Mutating a minibinder against a YdhG-like protein

The target is the YdhG-like domain-containing protein of Rhodoluna lacicola.

Target sequence: MTVIDDYLKTVSPEQRKLLEEVRQEMRRLLPDAEEAISYGLPCFKVPGGVVGGFAANKNFCSYYPFSGTTLGALKSDLANYSQTLSALHFTNEKPLTKKIIKLLVAHRLKQISEGYGKKRPNRSFTANPQGIYLFGP

Starting binder sequence: NLKKIIQKLVKKLIKIMSKYGISDPKATVKLIEKIINEYIKKTGEVFSDKELQDIVDSLALAASIYNNRNQ

Co-folded model of the target and the binder:
């Protein structure tokens, strides 16, 4: 029994089943991750950061990569899914496949593993078309 | 300390998005850029690349949750 079980009790049975499929695949990919709530979202955490989260909305479910760049980096693989800036939408008619979940998780794990840089002097930040990057992709 | 900074910037982001009806991804990215750059300029704060990426990711996440709130 985890905090994600508590969340899933609050959603419709149809969306609960859809989100549970994502959760079970994430458990398989991340056997040592902590199931938690972050930004009000059920999510999977590892040392170094949140790997990803998900939630039910009124008309779809969302996968949140917890990264401003993951969806842009995977654009070709995600072409068949609707999305916003940092949320990937899915439904029973177009569920996230195990392949897609693996790509999202793997990309984020790589970001987390690589992610420690030096402090830098005050600098401007610039966005680009593939996502939100500090200094390019 | 970083969490409190992120919470403050998220509140400002959502307030502006709500006030001006901003939901377009490009406009949202420009707003995030502006908010972060103004904070750095005002405070002189020095962030590591990871800290800056965490701030950016958190603001993008908050904007996406906000935009999904009624859908």
């Amino acid at each position: 029994m985890t905090v994600i079980d508590d969340y899933l009790k609050t959603v419709s049975p149809e969306q609960r089943k859809l989100l549970e499929e994502v959760r079970q695949e994430m458990r398989r990919l991340l056997p040592d991750a902590e199931e938690a709530i972050s930004y009000g979202l059920p999510c999977f955490k590892v040392p170094g950061g949140v790997v990803g989260g998900f939630a039910a909305n009124k008309n779809f479910c969302s996968y949140y990569p917890f990264s401003g760049t993951t969806l842009g980096a995977l654009k070709s693989d995600l072409a068949n899914y609707s999305q916003t800036l940092s949320a990937l939408h899915f439904t029973n008619e177009k569920p996230l496949t195990k392949k897609i979940i693996k790509l999202l998780v793997a990309h984020r794990l790589k970001q987390i593993s690589e992610g420690y840089g030096k402090k830098r002097p005050n600098r401007s930040f610039t966005a680009n078309p593939q996502g939100i990057y500090l200094f390019g992709p | 300390n970083l969490k409190k900074i992120i919470q403050k910037l998220v509140k400002k982001l959502i307030k502006i998005m709500s006030k001006y009806g901003i939901s377009d991804p490009k406009a949202t990215v420009k707003l995030i850029e502006k908010i972060i750059n103004e904070y750095i300029k005002k405070t002189g704060e020095v962030f590591s690349d990871k800290e800056l990426q965490d701030i950016v990711d958190s603001l993008a996440l908050a904007a996406s949750i906000y935009n999904n709130r009624n859908q």

All structures and effects on binding here are a prediction model's plausible estimates, and none has been measured.

Round 1 makes Leu52Ala and Asn68Tyr in the binder's third helix, and predicted binding is much worse than for the starting design. Binder Asn68 originally hydrogen bonds to target Ser62, Tyr64 and His89, whereas Leu52 has no consistent partner. The variant cannot be placed reliably on the target. A bulky ring may not fit the polar site around position 68, although the two mutations cannot be judged separately. The starting design remains the current lead.

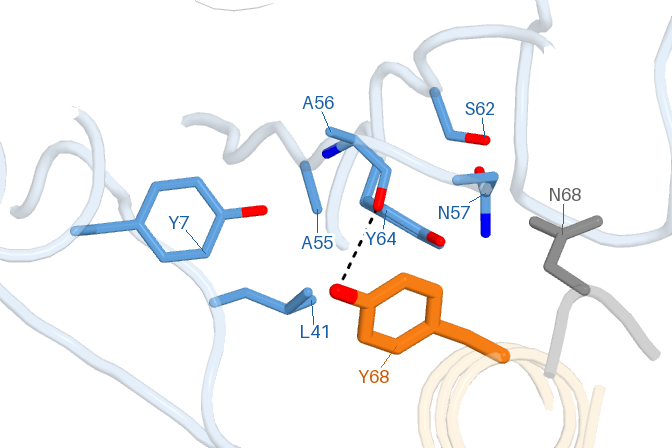
Binder Asn68Tyr, with the old side chain in gray and the new in orange, near target Asn57, Ser62 and Tyr64 in blue. In every panel, a dashed line is a polar contact in that particular model; only those that persist from model to model count as bonds in the text.

In round 2, the effect of binder mutations Ser58Ala, Asn68Thr and Gln71Met is that predicted binding gets weaker. In the current lead, Ser58 hydrogen bonds to target Tyr39, and the terminal Gln71 rests against target Phe60. Alanine lacks the hydroxyl, and threonine may be too short to reach all the partners of Asn68. No dependable complex emerges to test either idea, and the set is discarded.

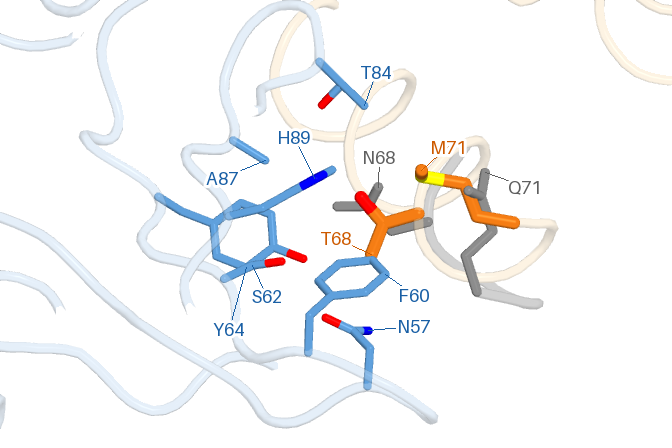
Binder Asn68Thr and Gln71Met with target Phe60, Ser62, Tyr64 and His89.

Taken alone, Ser58Tyr in round 3 gives a binder predicted to hold about as tightly as the current lead. The hydrogen bond to target Tyr39 gives way to packing against the same residue, while binder Ile65 loses touch with it. The gain and losses may roughly cancel, and serine stays.

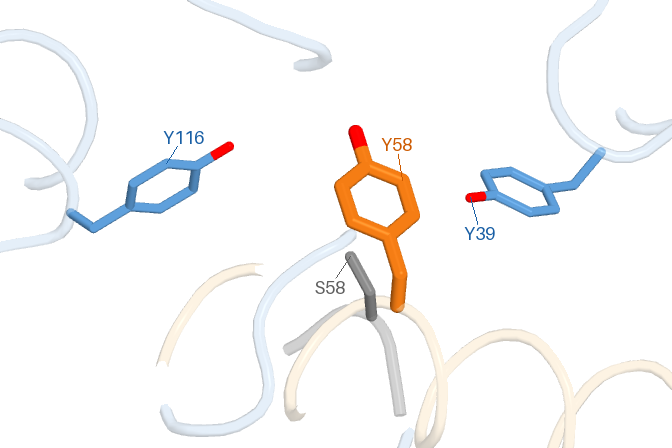
Binder Ser58Tyr beside target Tyr39 and Tyr116.

With Val46Lys and Ser64Asn present in round 4, the binder's hold is expected to loosen sharply. Binder Val46 lies in a loop without a regular target contact, but Ser64, in the third helix, fits against target Tyr64 and Ser86 and hydrogen bonds to the latter's backbone. The variant's position is uncertain. Crowding by the larger asparagine is one possible cause, and neither mutation is kept.

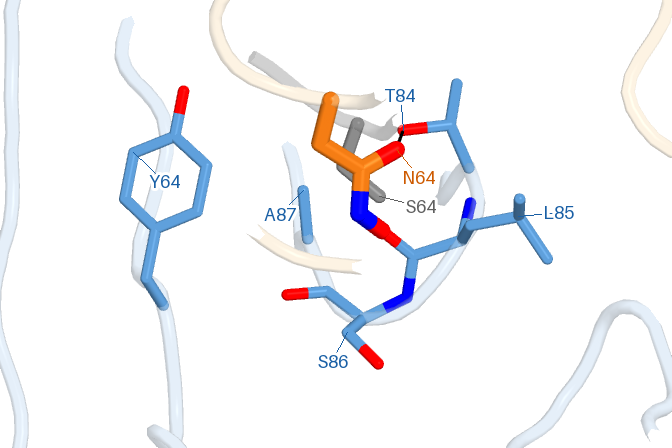
Binder Ser64Asn among target Tyr64, Thr84, Ser86 and Ala87.

Round 5 tries Ile65Val in the binder, and predicted binding moves downward. From the third helix, isoleucine reaches a hydrophobic patch formed by target Tyr39, Leu41 and Tyr64. Valine is similarly branched but one carbon smaller, and it yields no trustworthy binding arrangement. The patch seems to need the fuller side chain, so isoleucine is retained.

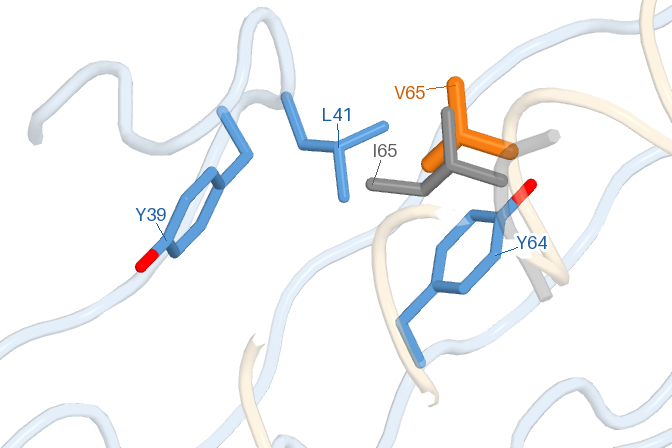
Binder Ile65Val with target Tyr39, Leu41 and Tyr64.

The round 6 binder, carrying Glu33Phe and Leu61Ser, is predicted to be far looser than the current lead. Before the change, Glu33 in the second helix only grazes target Phe125, Thr126 and Ala127, while Leu61 in the third nestles among target Tyr39, Tyr64 and Phe66. A small polar serine would probably fill that aromatic site poorly, but the new contacts are unresolved and Glu33Phe may share the blame. Both are dropped.

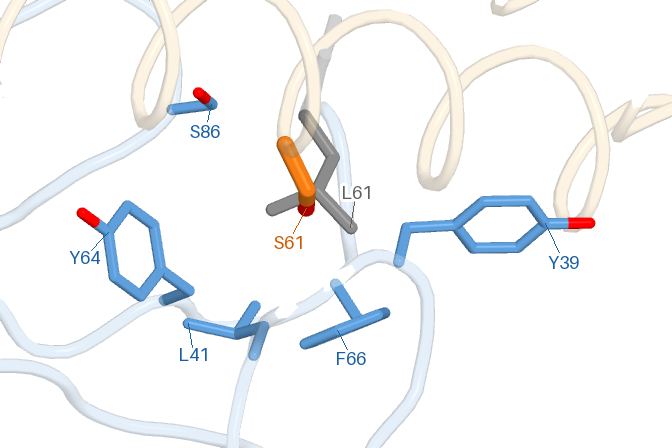
Binder Leu61Ser with target Tyr39, Tyr64 and Phe66.

For Val29Ala and Asp49Gly in the binder, the computed verdict of round 7 is improved binding. In the second helix, Ala29 keeps valine's contact with target Leu85 and adds target Ile132 and Phe135. In the third, Gly49 largely gives up aspartate's contact with target Arg120. Elsewhere, binder Pro25 meets target Thr84, and binder Ser64 gains a hydrogen bond to that threonine and packing against target Ala87. Smaller side chains may let the helices settle closer, though neither mutation can be credited alone. This variant becomes the current lead.

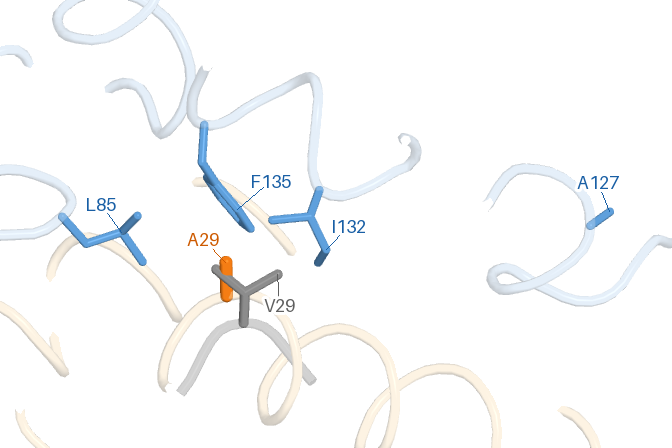
Binder Val29Ala near target Leu85, Ile132 and Phe135.

Round 8 combines binder mutations Glu33Asp, Ser58Gly and Leu61Tyr, and binding is predicted to get much weaker. In the current lead, Glu33 lies against target Phe125 and Thr126, Ser58 bonds to target Tyr39, and Leu61 occupies the aromatic site. The variant finds no convincing placement. Aspartate's shorter reach, glycine's tendency to destabilize helices and tyrosine's bulk could each contribute, and none is carried forward.

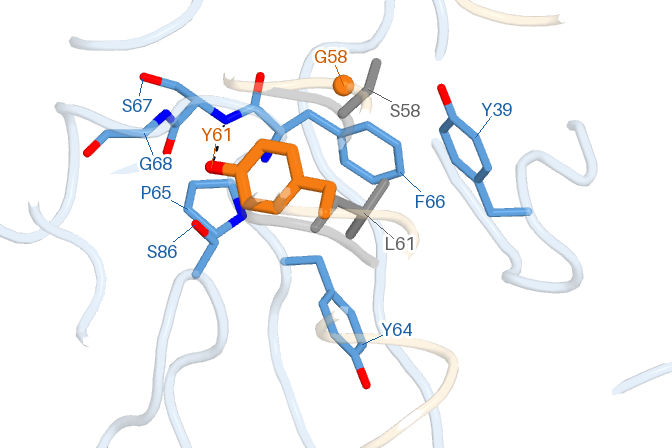
Binder Leu61Tyr and Ser58Gly near target Tyr39, Tyr64 and Phe66.

On its own, Asn68Asp in round 9 is predicted to make the binder far tighter than the current lead. Aspartate preserves the hydrogen bonds to target Ser62, Tyr64 and His89 and the packing against target Phe60, and now also packs against the tyrosine and histidine. Its contacts no longer include target Asn57, and binder Pro25, Ala60 and Gln71 lose interactions too. Aspartate is nearly the same shape as asparagine, so a reasonable inference is that its charged carboxylate accepts stronger hydrogen bonds from the surrounding hydroxyls and histidine. Asp68 joins the current lead.

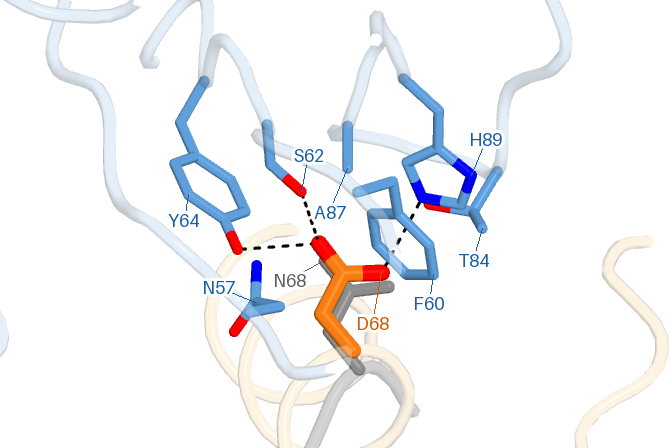
Binder Asn68Asp among target Phe60, Ser62, Tyr64 and His89.

With Pro25Lys in round 10, the binder's modelled grip stays about the same. This second-helix proline touches target Leu85, and lysine touches both that residue and target Thr84. The added contact brings no evident benefit, and proline remains.

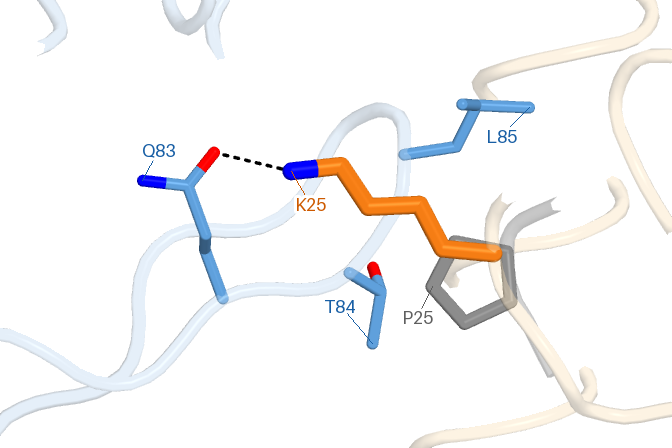
Binder Pro25Lys beside target Gln83, Thr84 and Leu85.

Round 11 puts Asp57Ser, Ser64Lys and Arg69Pro into the binder's third helix, and predicted binding falls steeply. Binder Asp57 had hydrogen bonded to target Tyr116 and the Gly68 backbone, binder Ser64 had fitted against target Thr84, Ser86 and Ala87, and Arg69 had only skimmed the target. No reliable complex is obtained. Lost hydrogen bonds, an oversized lysine and a helix-breaking proline are all plausible causes, and the current lead stands.

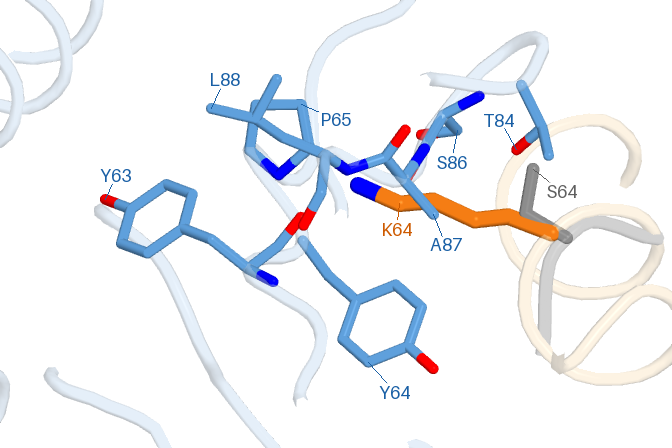
Binder Ser64Lys, superimposed on the earlier design's pose, near target Tyr64, Thr84, Ser86 and Ala87.

The round 12 binder, with Leu52Ser, Asp57Glu and Ile65Glu, is computed to bind far more loosely than the current lead. Some contacts look attractive: Ser52 now meets target Phe125 and Leu134, and Glu57 exchanges aspartate's hydrogen bonds for a salt bridge to target Arg108. However, Glu65 scarcely reaches the hydrophobic patch that isoleucine covered, and binder Asp68 stops packing against target His89. Read alongside Ile65Val, this suggests that poor filling of the patch can outweigh gains elsewhere. The variant is set aside.

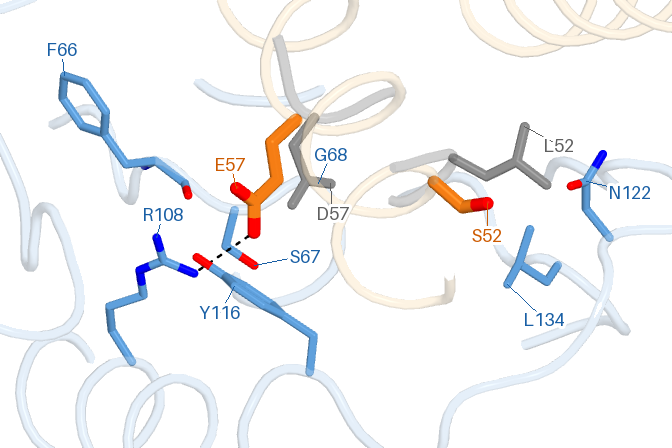
Binder Asp57Glu and Leu52Ser with target Phe66, Ser67, Arg108 and Leu134.

In round 13, the predicted verdict on binder Asp68Ser is greatly worsened binding. Serine still touches target Phe60 and bonds to target His89, but the hydrogen bonds to target Ser62 and Tyr64 disappear. New packing by binder Leu52 and Ala60 does not compensate. The site appears to reward aspartate's reach and charge, and Asp68 is kept.

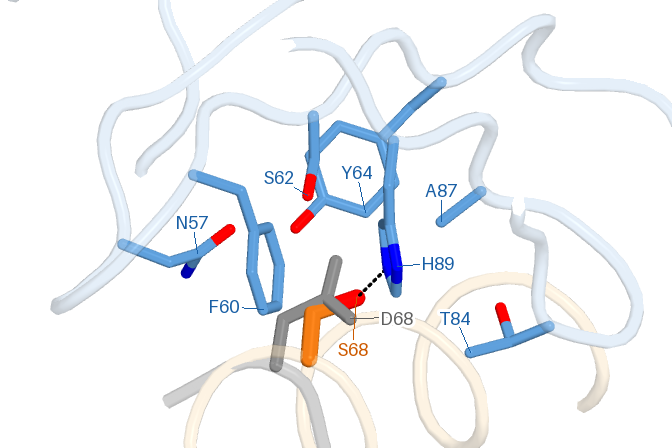
Binder Asp68Ser with target Phe60, Ser62, Tyr64 and His89.

The modelled effect of binder Leu61Tyr, tested singly in round 14, is that binding gets much weaker. Tyrosine contacts the same aromatic residues as leucine and adds a hydrogen bond to the backbone of target Ser38. Other contacts shift, however: among the changes, binder Lys50 loses its backbone bond to target Gly117, and binder Asp68 its packing against target His89. The larger ring may push the helix out of its preferred position. Leucine stays.

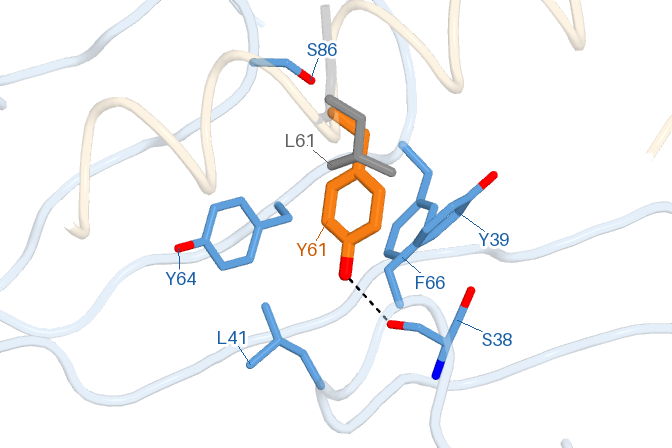
Binder Leu61Tyr near target Ser38, Tyr39, Tyr64 and Phe66.

Taken together, binder mutations Ile6Tyr, Ala29Val and Glu33Leu in round 15 are predicted to give looser binding than the current lead. Position 6, in the first helix, loses a faint contact with target Tyr39. Val29 touches target Leu85 as alanine does, and Leu33 merely brushes target Ile132 and Leu134, where glutamate had no regular partner. These contacts do not explain the decline, and the mutations are discarded.

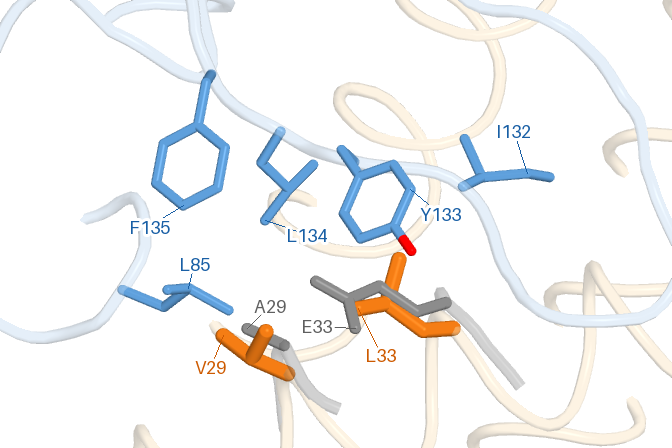
Binder Ala29Val and Glu33Leu with target Leu85, Ile132 and Leu134.

When Asn37Lys, Val56Ile and Ala63Ser are present in round 16, the binder's hold is expected to tighten. Asn37 in the second helix had no lasting contact, whereas lysine lies against target Phe125 and hydrogen bonds to its backbone. In the third helix, Ile56 keeps target Ile132 but not valine's other partners, target Phe125 and Leu134, and Ser63 just grazes target Leu85. Binder Glu33 also engages target Thr126 and the Ala127 backbone, while contacts with target Tyr116 and Gly117 are lost. Lysine's long stem and amino tip may help secure the second helix, but its contribution is not isolated. All three mutations enter the current lead.

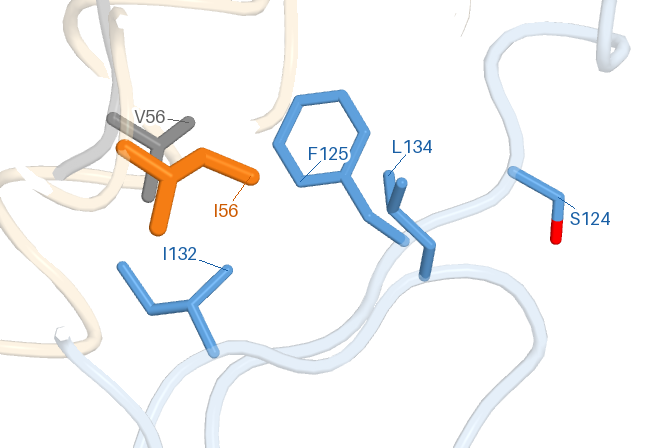
Binder Val56Ile near target Phe125, Ile132 and Leu134.

Round 17 makes Ile32Gln, Ile40Phe and Glu45Tyr in the binder, and the predicted direction of binding is downward. In the second helix, Gln32 loses isoleucine's packing against target Ile132. Phe40 gains a contact with target Thr126, but binder Glu33 stops packing against that residue and target Phe125. Loop position 45 remains unengaged. Replacing a nonpolar contact with a polar amide may account for part of the loss, and the current lead is unchanged.

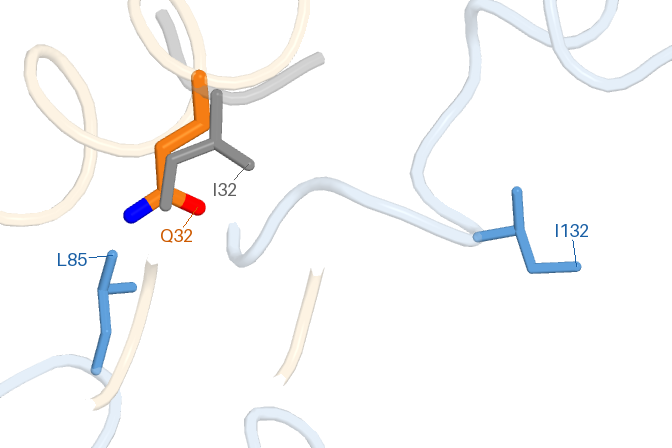
Binder Ile32Gln beside target Leu85 and Ile132.

The round 18 binder, carrying Ala29Glu, Lys30Arg and Ser58Ala, is predicted to be looser than the current lead. Glu29 keeps target Leu85 but trades target Ile132 for Phe135, Arg30 loses a marginal contact with target Ala127, and Ala58 forfeits the hydrogen bond to target Tyr39. Binder Ile32 also parts from target Ile132. A charge in nonpolar surroundings and the missing hydroxyl could both matter, and the set is not adopted.

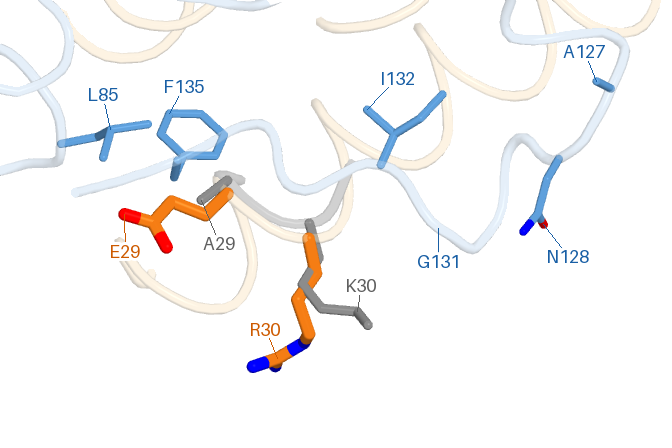
Binder Ala29Glu and Lys30Arg near target Leu85, Ala127, Ile132 and Phe135.

The best design overall is that of round 16, which carries Val29Ala, Asn37Lys, Asp49Gly, Val56Ile, Ala63Ser and Asn68Asp. It is predicted to bind far better than the starting design, and its interface is modelled with confidence.

Final binder sequence: NLKKIIQKLVKKLIKIMSKYGISDPKATAKLIEKIIKEYIKKTGEVFSGKELQDIIDSLALASSIYNDRNQ

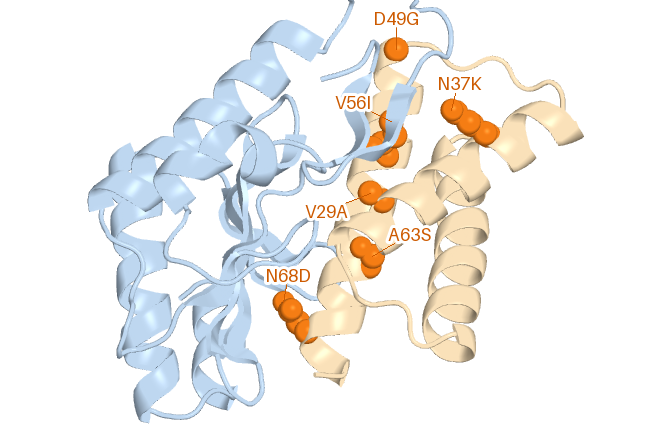
The whole final complex, with the target in pale blue, the binder in pale orange and side chains that differ from the start as orange spheres.

Against this target, the predictions favor a binder anchored by its third helix. The clearest preferences, each supported by a single mutation, are aspartate at 68 to hydrogen bond with target Ser62, Tyr64 and His89, leucine at 61 among target Tyr39, Tyr64 and Phe66, and isoleucine at 65 against target Tyr39, Leu41 and Tyr64. Combined mutations suggest keeping a small serine at 64 and aspartate at 57, both bonded to the target's backbone. Position 58 accepts either serine or tyrosine against target Tyr39.

Along the binder's second helix, the predictions more tentatively favor a small alanine at 29 and a nonpolar isoleucine at 32 near target Leu85 and Ile132, with glutamate at 33 and lysine at 37 reaching the target's Phe125 to Ala127 stretch. They disfavor a shorter neutral side chain at 68, a bulky tyrosine at 61 and a smaller residue at 65. With less certainty, they also argue against enlarging position 64, placing serine at 61, or putting a negative charge at 29 or 65.